The site on PnpD, a Pseudomonas protein, posed a problem of mixed chemistry. Its largely helical surface set leucines and isoleucines among charged side chains and histidines, so a binder had to cover nonpolar patches while accommodating their polar neighbors. All structures and outcomes here were computed predictions, and none was measured in an experiment.

The target sequence: MALHHKLCHTLGVTFNLPHAETHTIVLPDAIAYNEDHAKAQTARISFALGVEGTVPGAALALYDLAVELGAPTALESLGVGEGDMQRAADIALQNPYWNPAPIEHDAILKLLSNALQGNRPA

The starting binder, a 63-residue miniprotein: MSERNKALLARARRIIGLFAELAEDVRRSGYSSEEEKSDYYNMFMDAREAVEIEARQFEEANQ

This is the structural model for those sequences.
Amino acid sequence: MALHHKLCHTLGVTFNLPHAETHTIVLPDAIAYNEDHAKAQTARISFALGVEGTVPGAALALYDLAVELGAPTALESLGVGEGDMQRAADIALQNPYWNPAPIEHDAILKLLSNALQGNRPA
Amino acid sequence: MSERNKALLARARRIIGLFAELAEDVRRSGYSSEEEKSDYYNMFMDAREAVEIEARQFEEANQ
Repeated sequence: MALHHKLCHTLGVTFNLPHAETHTIVLPDAIAYNEDHAKAQTARISFALGVEGTVPGAALALYDLAVELGAPTALESLGVGEGDMQRAADIALQNPYWNPAPIEHDAILKLLSNALQGNRPA
Repeated sequence: MSERNKALLARARRIIGLFAELAEDVRRSGYSSEEEKSDYYNMFMDAREAVEIEARQFEEANQ
């Protein structure tokens, strides 16, 4: 299972976070993490979401879609903080799992910090 | 429901369908091991589920 699923499982189990909100919040950052290792797929998504002639990153487009749909975008709104992201990163890396892009602790922590604050991926 | 909301739901549903198409493309491919196919398939299906949740919640809130 890839990064999106693994991080959401870790967050849900560790902090009792709701499945639906956790998955929607983490998705754009997980896509951004893997974008360079799945370019053909993300380009199709970007085109479907973007304006004709401009293809923003799929992650940006998915984040903006979530905002327009009124979905939550920040894990902090679910009651967790930066220290919890450190712990989640540590736990998520305890067991190997498959992902298109290499899994590195600092990169995972950056992903989680961005998801925590609800920042647009990039 | 407004025309803006209908258009927004249509965009979300297009993305949901695209993730399903990506997952099916992996399953039909001959380029990867069965384990790697399963991993890619599930990755796209997990993404599909996340957008389905967003679209469903939006639709319910705007009925």

At the start, the binder's first helix lay against the target's Ile45, Leu49, Leu62 and Leu69 and formed salt bridges with Arg44 and Glu68. Its second helix ran from the target's Trp98 and Pro100, past His5, to Thr24 and Ala71. Each new design was made from the best one so far, called the working design, and compared with it.

With Glu36Arg, the modelled complex stayed about as stable as before. On the binder's second helix, glutamate had only grazed the target's Trp98, whereas arginine rested against it. Arginine can pair well with an aromatic ring, but this contact brought no evident gain, and the change was dropped.

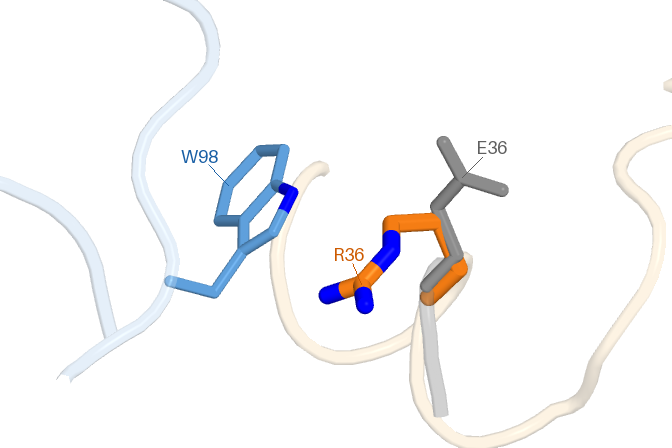
Glu36Arg beside the target's Trp98, with the old side chain in gray, the new one in orange and target residues in blue. Here and below, any dashes link polar atoms that lie close in one sampled model; the text goes by what most predictions agree on, which may be fewer bonds.

Leu8Ile with Ile15Leu had essentially no effect on predicted binding. On the first helix, Ile8 kept leucine's contacts with the target's Glu68 and Leu69, while Leu15 held Leu49 and also reached Leu62. Other contacts came and went. Both positions apparently accepted a different nonpolar side chain of the same size, but neither change was kept.

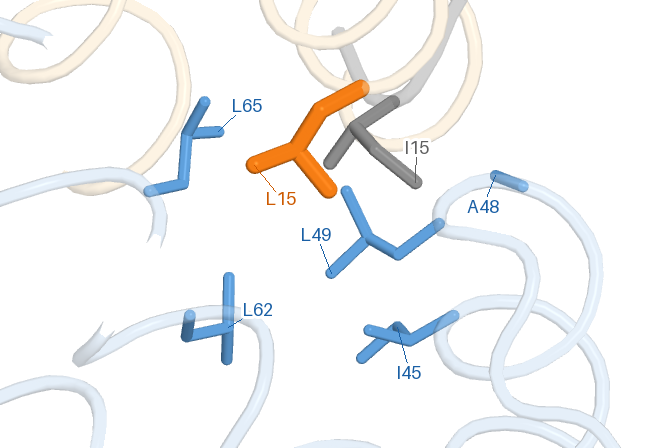
Ile15Leu among the target's Ile45, Ala48, Leu49, Leu62 and Leu65.

Predicted binding by the Glu54Ala variant resembled that of the working design. This second-helix glutamate had lain against the target's Thr24, Ala66 and Ala71. Alanine only brushed that patch, and the binder's Ile53 lost Thr24. Glutamate had formed no salt bridge there, so its contacts may have been worth little more than the cost of partly burying its charge. Glu54 was retained.

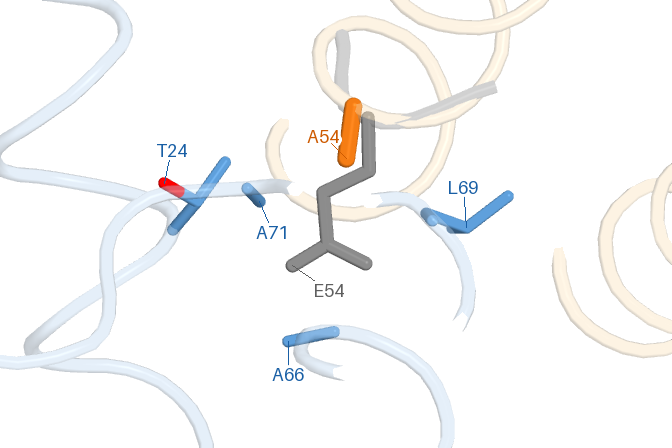
Glu54Ala with the target's Thr24, Ala66, Leu69 and Ala71.

The complex bearing Ala47Arg was predicted to be looser than that of the working design. The second-helix alanine had made only glancing contact with the target's His4 and Leu27. Arginine pressed against Leu27 and Ile31, while the binder's Leu22 lost Ile45. A long, charged side chain probably suited this nonpolar spot poorly, and the change was rejected.

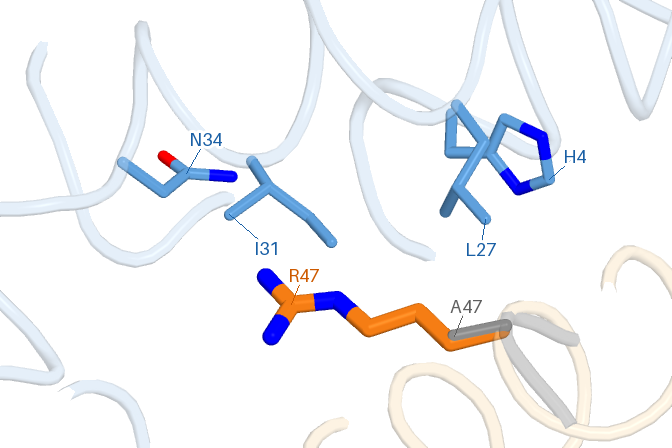
Ala47Arg near the target's His4, Leu27, Ile31 and Asn34.

Arg14Lys left the predicted interaction largely undisturbed. On the first helix, lysine settled against the target's Ala48, which arginine had scarcely reached. The charge was conserved and neither residue formed a salt bridge with the target, which may explain the indifference. Arg14 stayed.

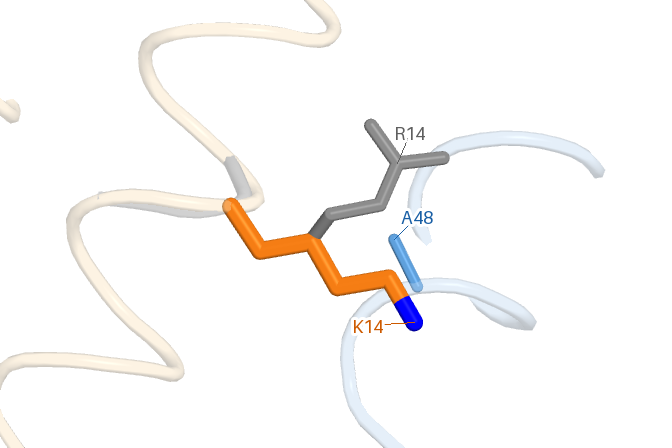
Arg14Lys next to the target's Ala48.

Leu22Ile was a predicted improvement. Both side chains at this first-helix position touched the target's Gln41, Arg44 and Ile45, so the contacts did not explain the gain. Isoleucine branches closer to the backbone and may have fitted that surface more snugly. This variant became the working design.

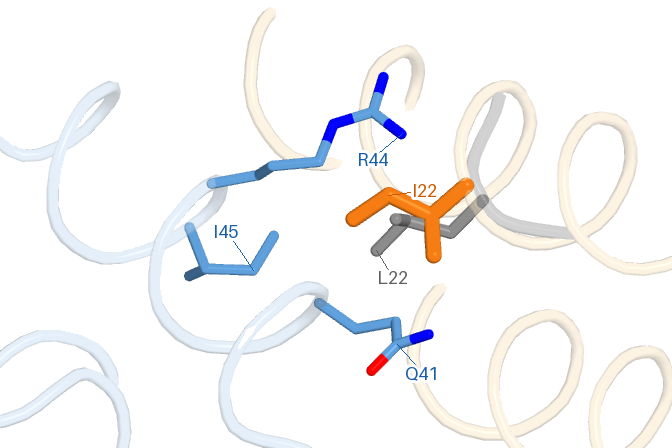
Leu22Ile against the target's Gln41, Arg44 and Ile45.

Owing to Leu8His and Arg11Phe, the modelled complex weakened greatly. The binder's Leu8 had sat against the target's Glu68 and Leu69, and Arg11 had touched Leu49 and formed a salt bridge with Glu68. The binder now shifted: His8 hydrogen-bonded to the target's Thr24 and the backbone of Ala20, and Phe11 lay among Leu27, Leu65 and Leu69. The binder's Ile15 lost Leu49, and its Phe19 lost Ile45 and Leu62. The new contacts apparently could not replace the original anchors, though neither change could be blamed individually. Both were discarded.

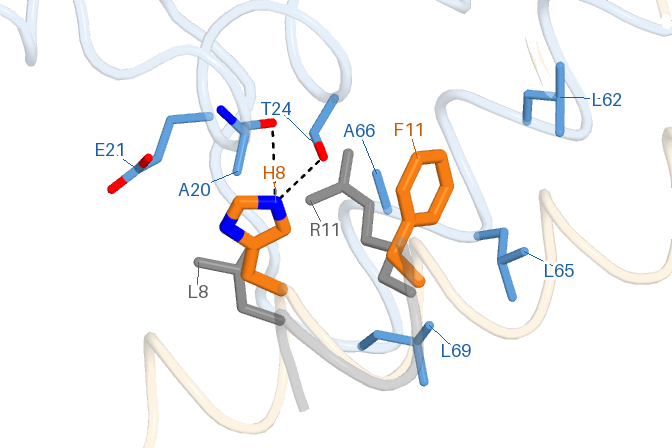
Arg11Phe and Leu8His, with the old binder laid onto the new pose, near the target's Ala20, Glu21, Thr24, Leu65 and Leu69.

Leu8Asp with Ile15Tyr was strongly unfavorable for predicted binding. Aspartate gave up leucine's contact with the target's Leu69 and placed a negative charge close to Glu68. Tyrosine kept Leu49 and extended to Leu62 and Leu65, while on the other helix the binder's Glu49 lost its hydrogen bond to the target's His19. Charge repulsion was a plausible cause, as was a bulky ring with a hydroxyl among leucines. The pair was not kept.

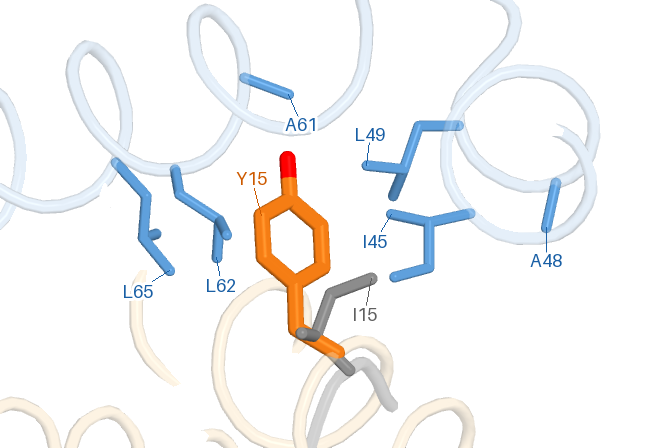
Ile15Tyr among the target's Ile45, Ala48, Leu49, Leu62 and Leu65.

The variant with Asp25Glu and Glu36Arg was predicted to bind much like the working design. The longer acid on the first helix preserved the salt bridge with the target's Arg44, and Arg36 lay against Trp98, as glutamate did in the working design. Either acid seemed able to reach the flexible arginine. Neither change was adopted.

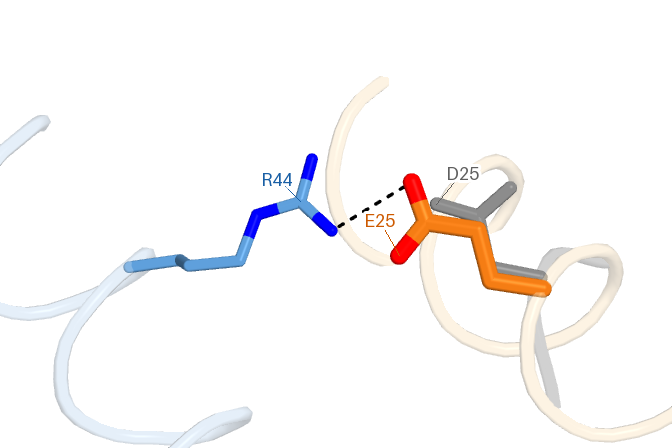
Asp25Glu facing the target's Arg44.

With Asp46Ser, the complex was expected to be looser than with the working design. This second-helix aspartate had hydrogen-bonded to the target's His5. Serine still touched His5 but bonded to His4 instead, and the binder's Met43 lost Ala2 and Pro100. A carboxylate was probably a better partner for these histidines than a short, neutral hydroxyl, and Asp46 remained.

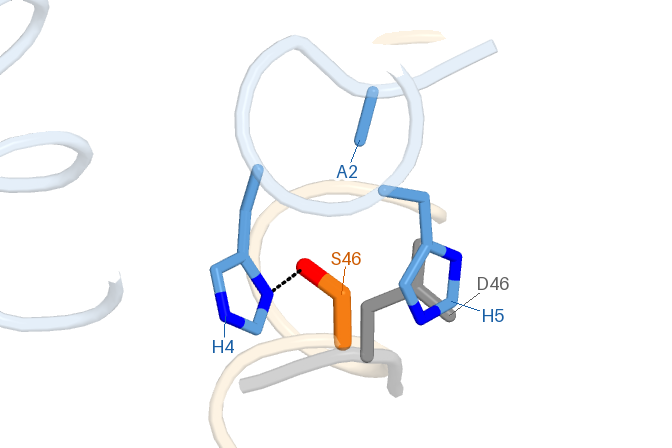
Asp46Ser beside the target's Ala2, His4 and His5.

Ala12Tyr and Met43Val severely undermined the predicted interaction. On the first helix, tyrosine lay against the target's Leu65 and Leu69, which alanine had only skimmed. On the second, valine kept methionine's contacts with Ala2 and Pro100. The contacts gave no clear reason for the decline. Tyrosine may have crowded the leucines, or valine, shorter and less suited to helices, may have filled its space badly. Both changes were dropped.

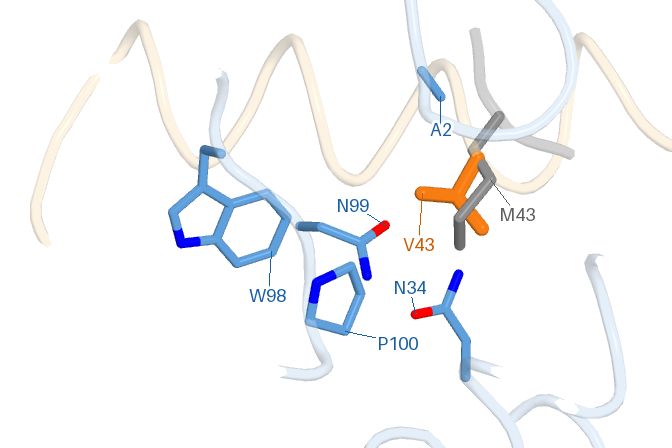
Met43Val with the target's Ala2, Asn34, Trp98 and Pro100.

Leu8Thr with Ala50Lys was a large predicted setback. Threonine remained by the target's Glu68 and Leu69 and added a hydrogen bond to Glu68. On the second helix, alanine had nestled against the target's His23, Thr24 and Leu27, whereas lysine reached toward Ala20 and formed a salt bridge with Glu21. The binder shifted, and its Phe19 again lost Ile45 and Leu62. The added polar bonds may have come at the expense of nonpolar fit, and the pair was rejected.

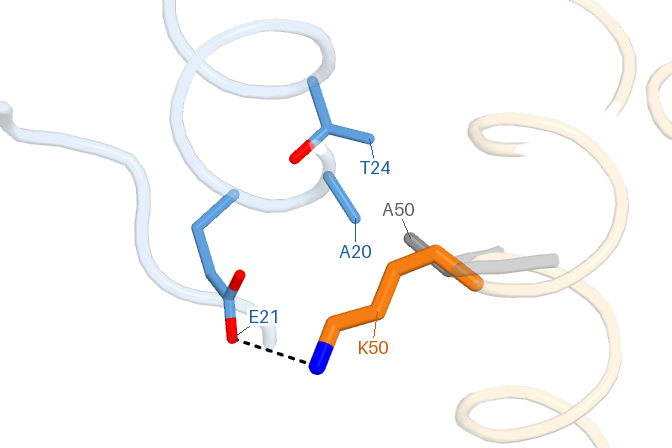
Ala50Lys, with the old binder laid onto the new pose, near the target's Ala20, Glu21 and Thr24.

After Glu49Asn, the computed complex held together about as well as before. The second-helix glutamate had hydrogen-bonded to the target's His19, while asparagine made no lasting contact. That bond therefore seemed dispensable, perhaps because water could replace it. The working design kept Glu49.

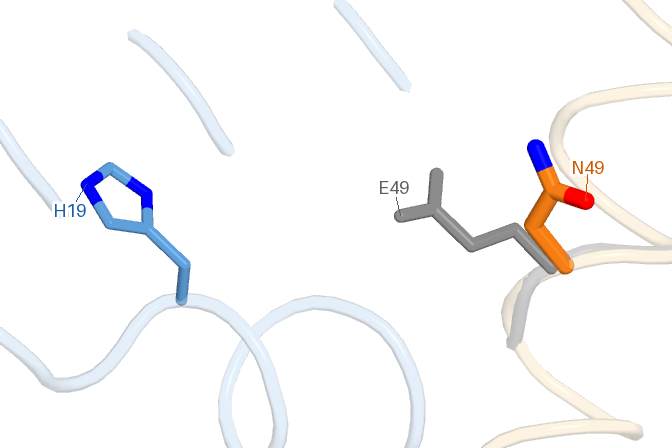
Glu49Asn near the target's His19.

Ile15Leu with Glu54Phe proved highly unfavorable in the prediction. Leu15 again touched the target's Leu49 and Leu62. Phe54 kept Thr24 and Ala71 but left Ala66 and spread toward Ala20, Glu21 and Pro72, while the binder's Ala50 lost Leu27 and its Ile53 lost Thr24. Since Leu15 had been tolerated in an earlier pairing, the bulky ring was the likelier cause, although it was not tested alone. Neither change was carried forward.

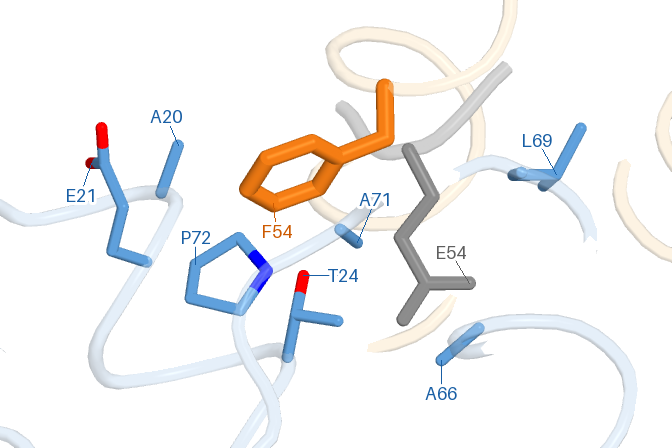
Glu54Phe among the target's Ala20, Glu21, Thr24, Ala66, Ala71 and Pro72.

Predicted binding by the Gln57Lys variant fell far behind that of the working design. Glutamine had hardly met the target's Ala20, and lysine formed a salt bridge with Glu21. Along the same helix, however, the binder's Asp46 lost close contact with His5, Ala50 with Leu27, and Ile53 with Thr24. Reaching Glu21 may have drawn the helix out of its seat, so Gln57 was kept.

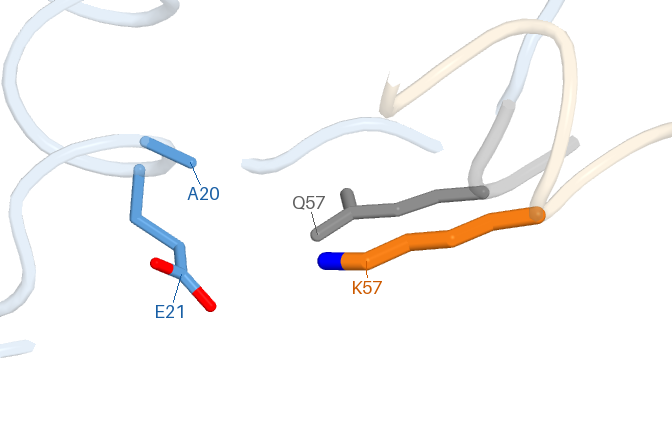
Gln57Lys with the target's Ala20 and Glu21.

The complex bearing Leu18Glu and Tyr40Trp was predicted to be tighter than that of the working design. On the first helix, position 18 traded the target's Ile45 for Ala48. On the second, tryptophan kept tyrosine's contacts with the target's Trp98 and Pro100 and added Ala38 and Gln41. The binder's Phe19 gained Ala48 and Leu49, although its Ile22 lost Gln41 and Ile45 and its Glu21 lost a salt bridge with Arg44. The larger ring may have bridged the target's loop and helix better, but its share could not be separated from that of Glu18. Both changes were kept.

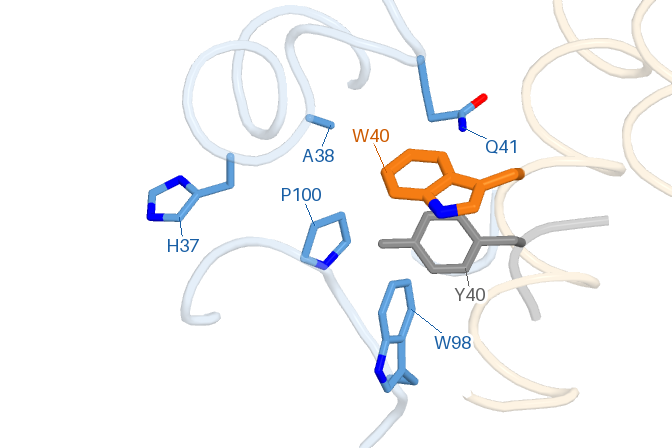
Tyr40Trp among the target's His37, Ala38, Gln41, Trp98 and Pro100.

That design was the best overall. Carrying Leu18Glu, Leu22Ile and Tyr40Trp, it was predicted to bind far better than the start, with a confidently modelled interface.

Its sequence: MSERNKALLARARRIIGEFAEIAEDVRRSGYSSEEEKSDWYNMFMDAREAVEIEARQFEEANQ

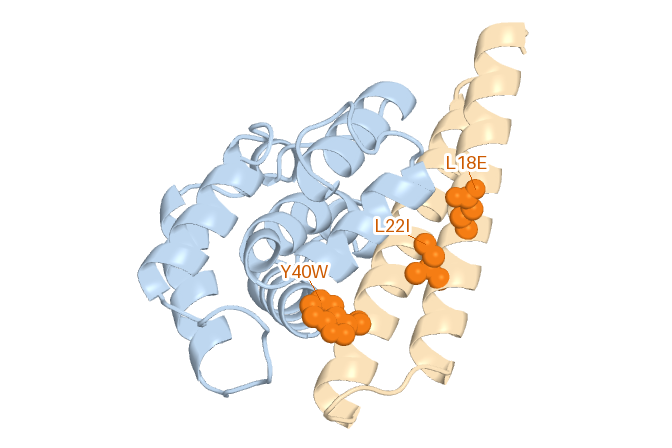
The whole final complex, with the target in pale blue, the binder in pale orange and the side chains that differ from the start as orange spheres.

On the first helix, the predictions favored nonpolar residues at binder positions 8, 15 and 19, covering the target's Leu69, Leu49, Ile45 and Leu62, and isoleucine over leucine at 22. Arg11 paired with the target's Glu68, and either acid at 25 with Arg44. On the second helix, they favored Asp46 by the target's His5 and small side chains at 47 and 50. The best design also had Trp40, introduced together with Glu18, against the target's Trp98 and Pro100, with Met43 nearby. Binder positions 14, 36 and 49 tolerated the polar replacements tried, and 54 tolerated alanine.

The predictions argued against arginine at binder position 47 and against lysines aimed at the target's Glu21. Polar residues at 8, aromatic rings at 11, 12, 15 or 54, and valine at 43 also warranted caution, though each appeared only in paired changes. Across these designs, preserving the seating of both helices seemed to matter more than adding a salt bridge or hydrogen bond.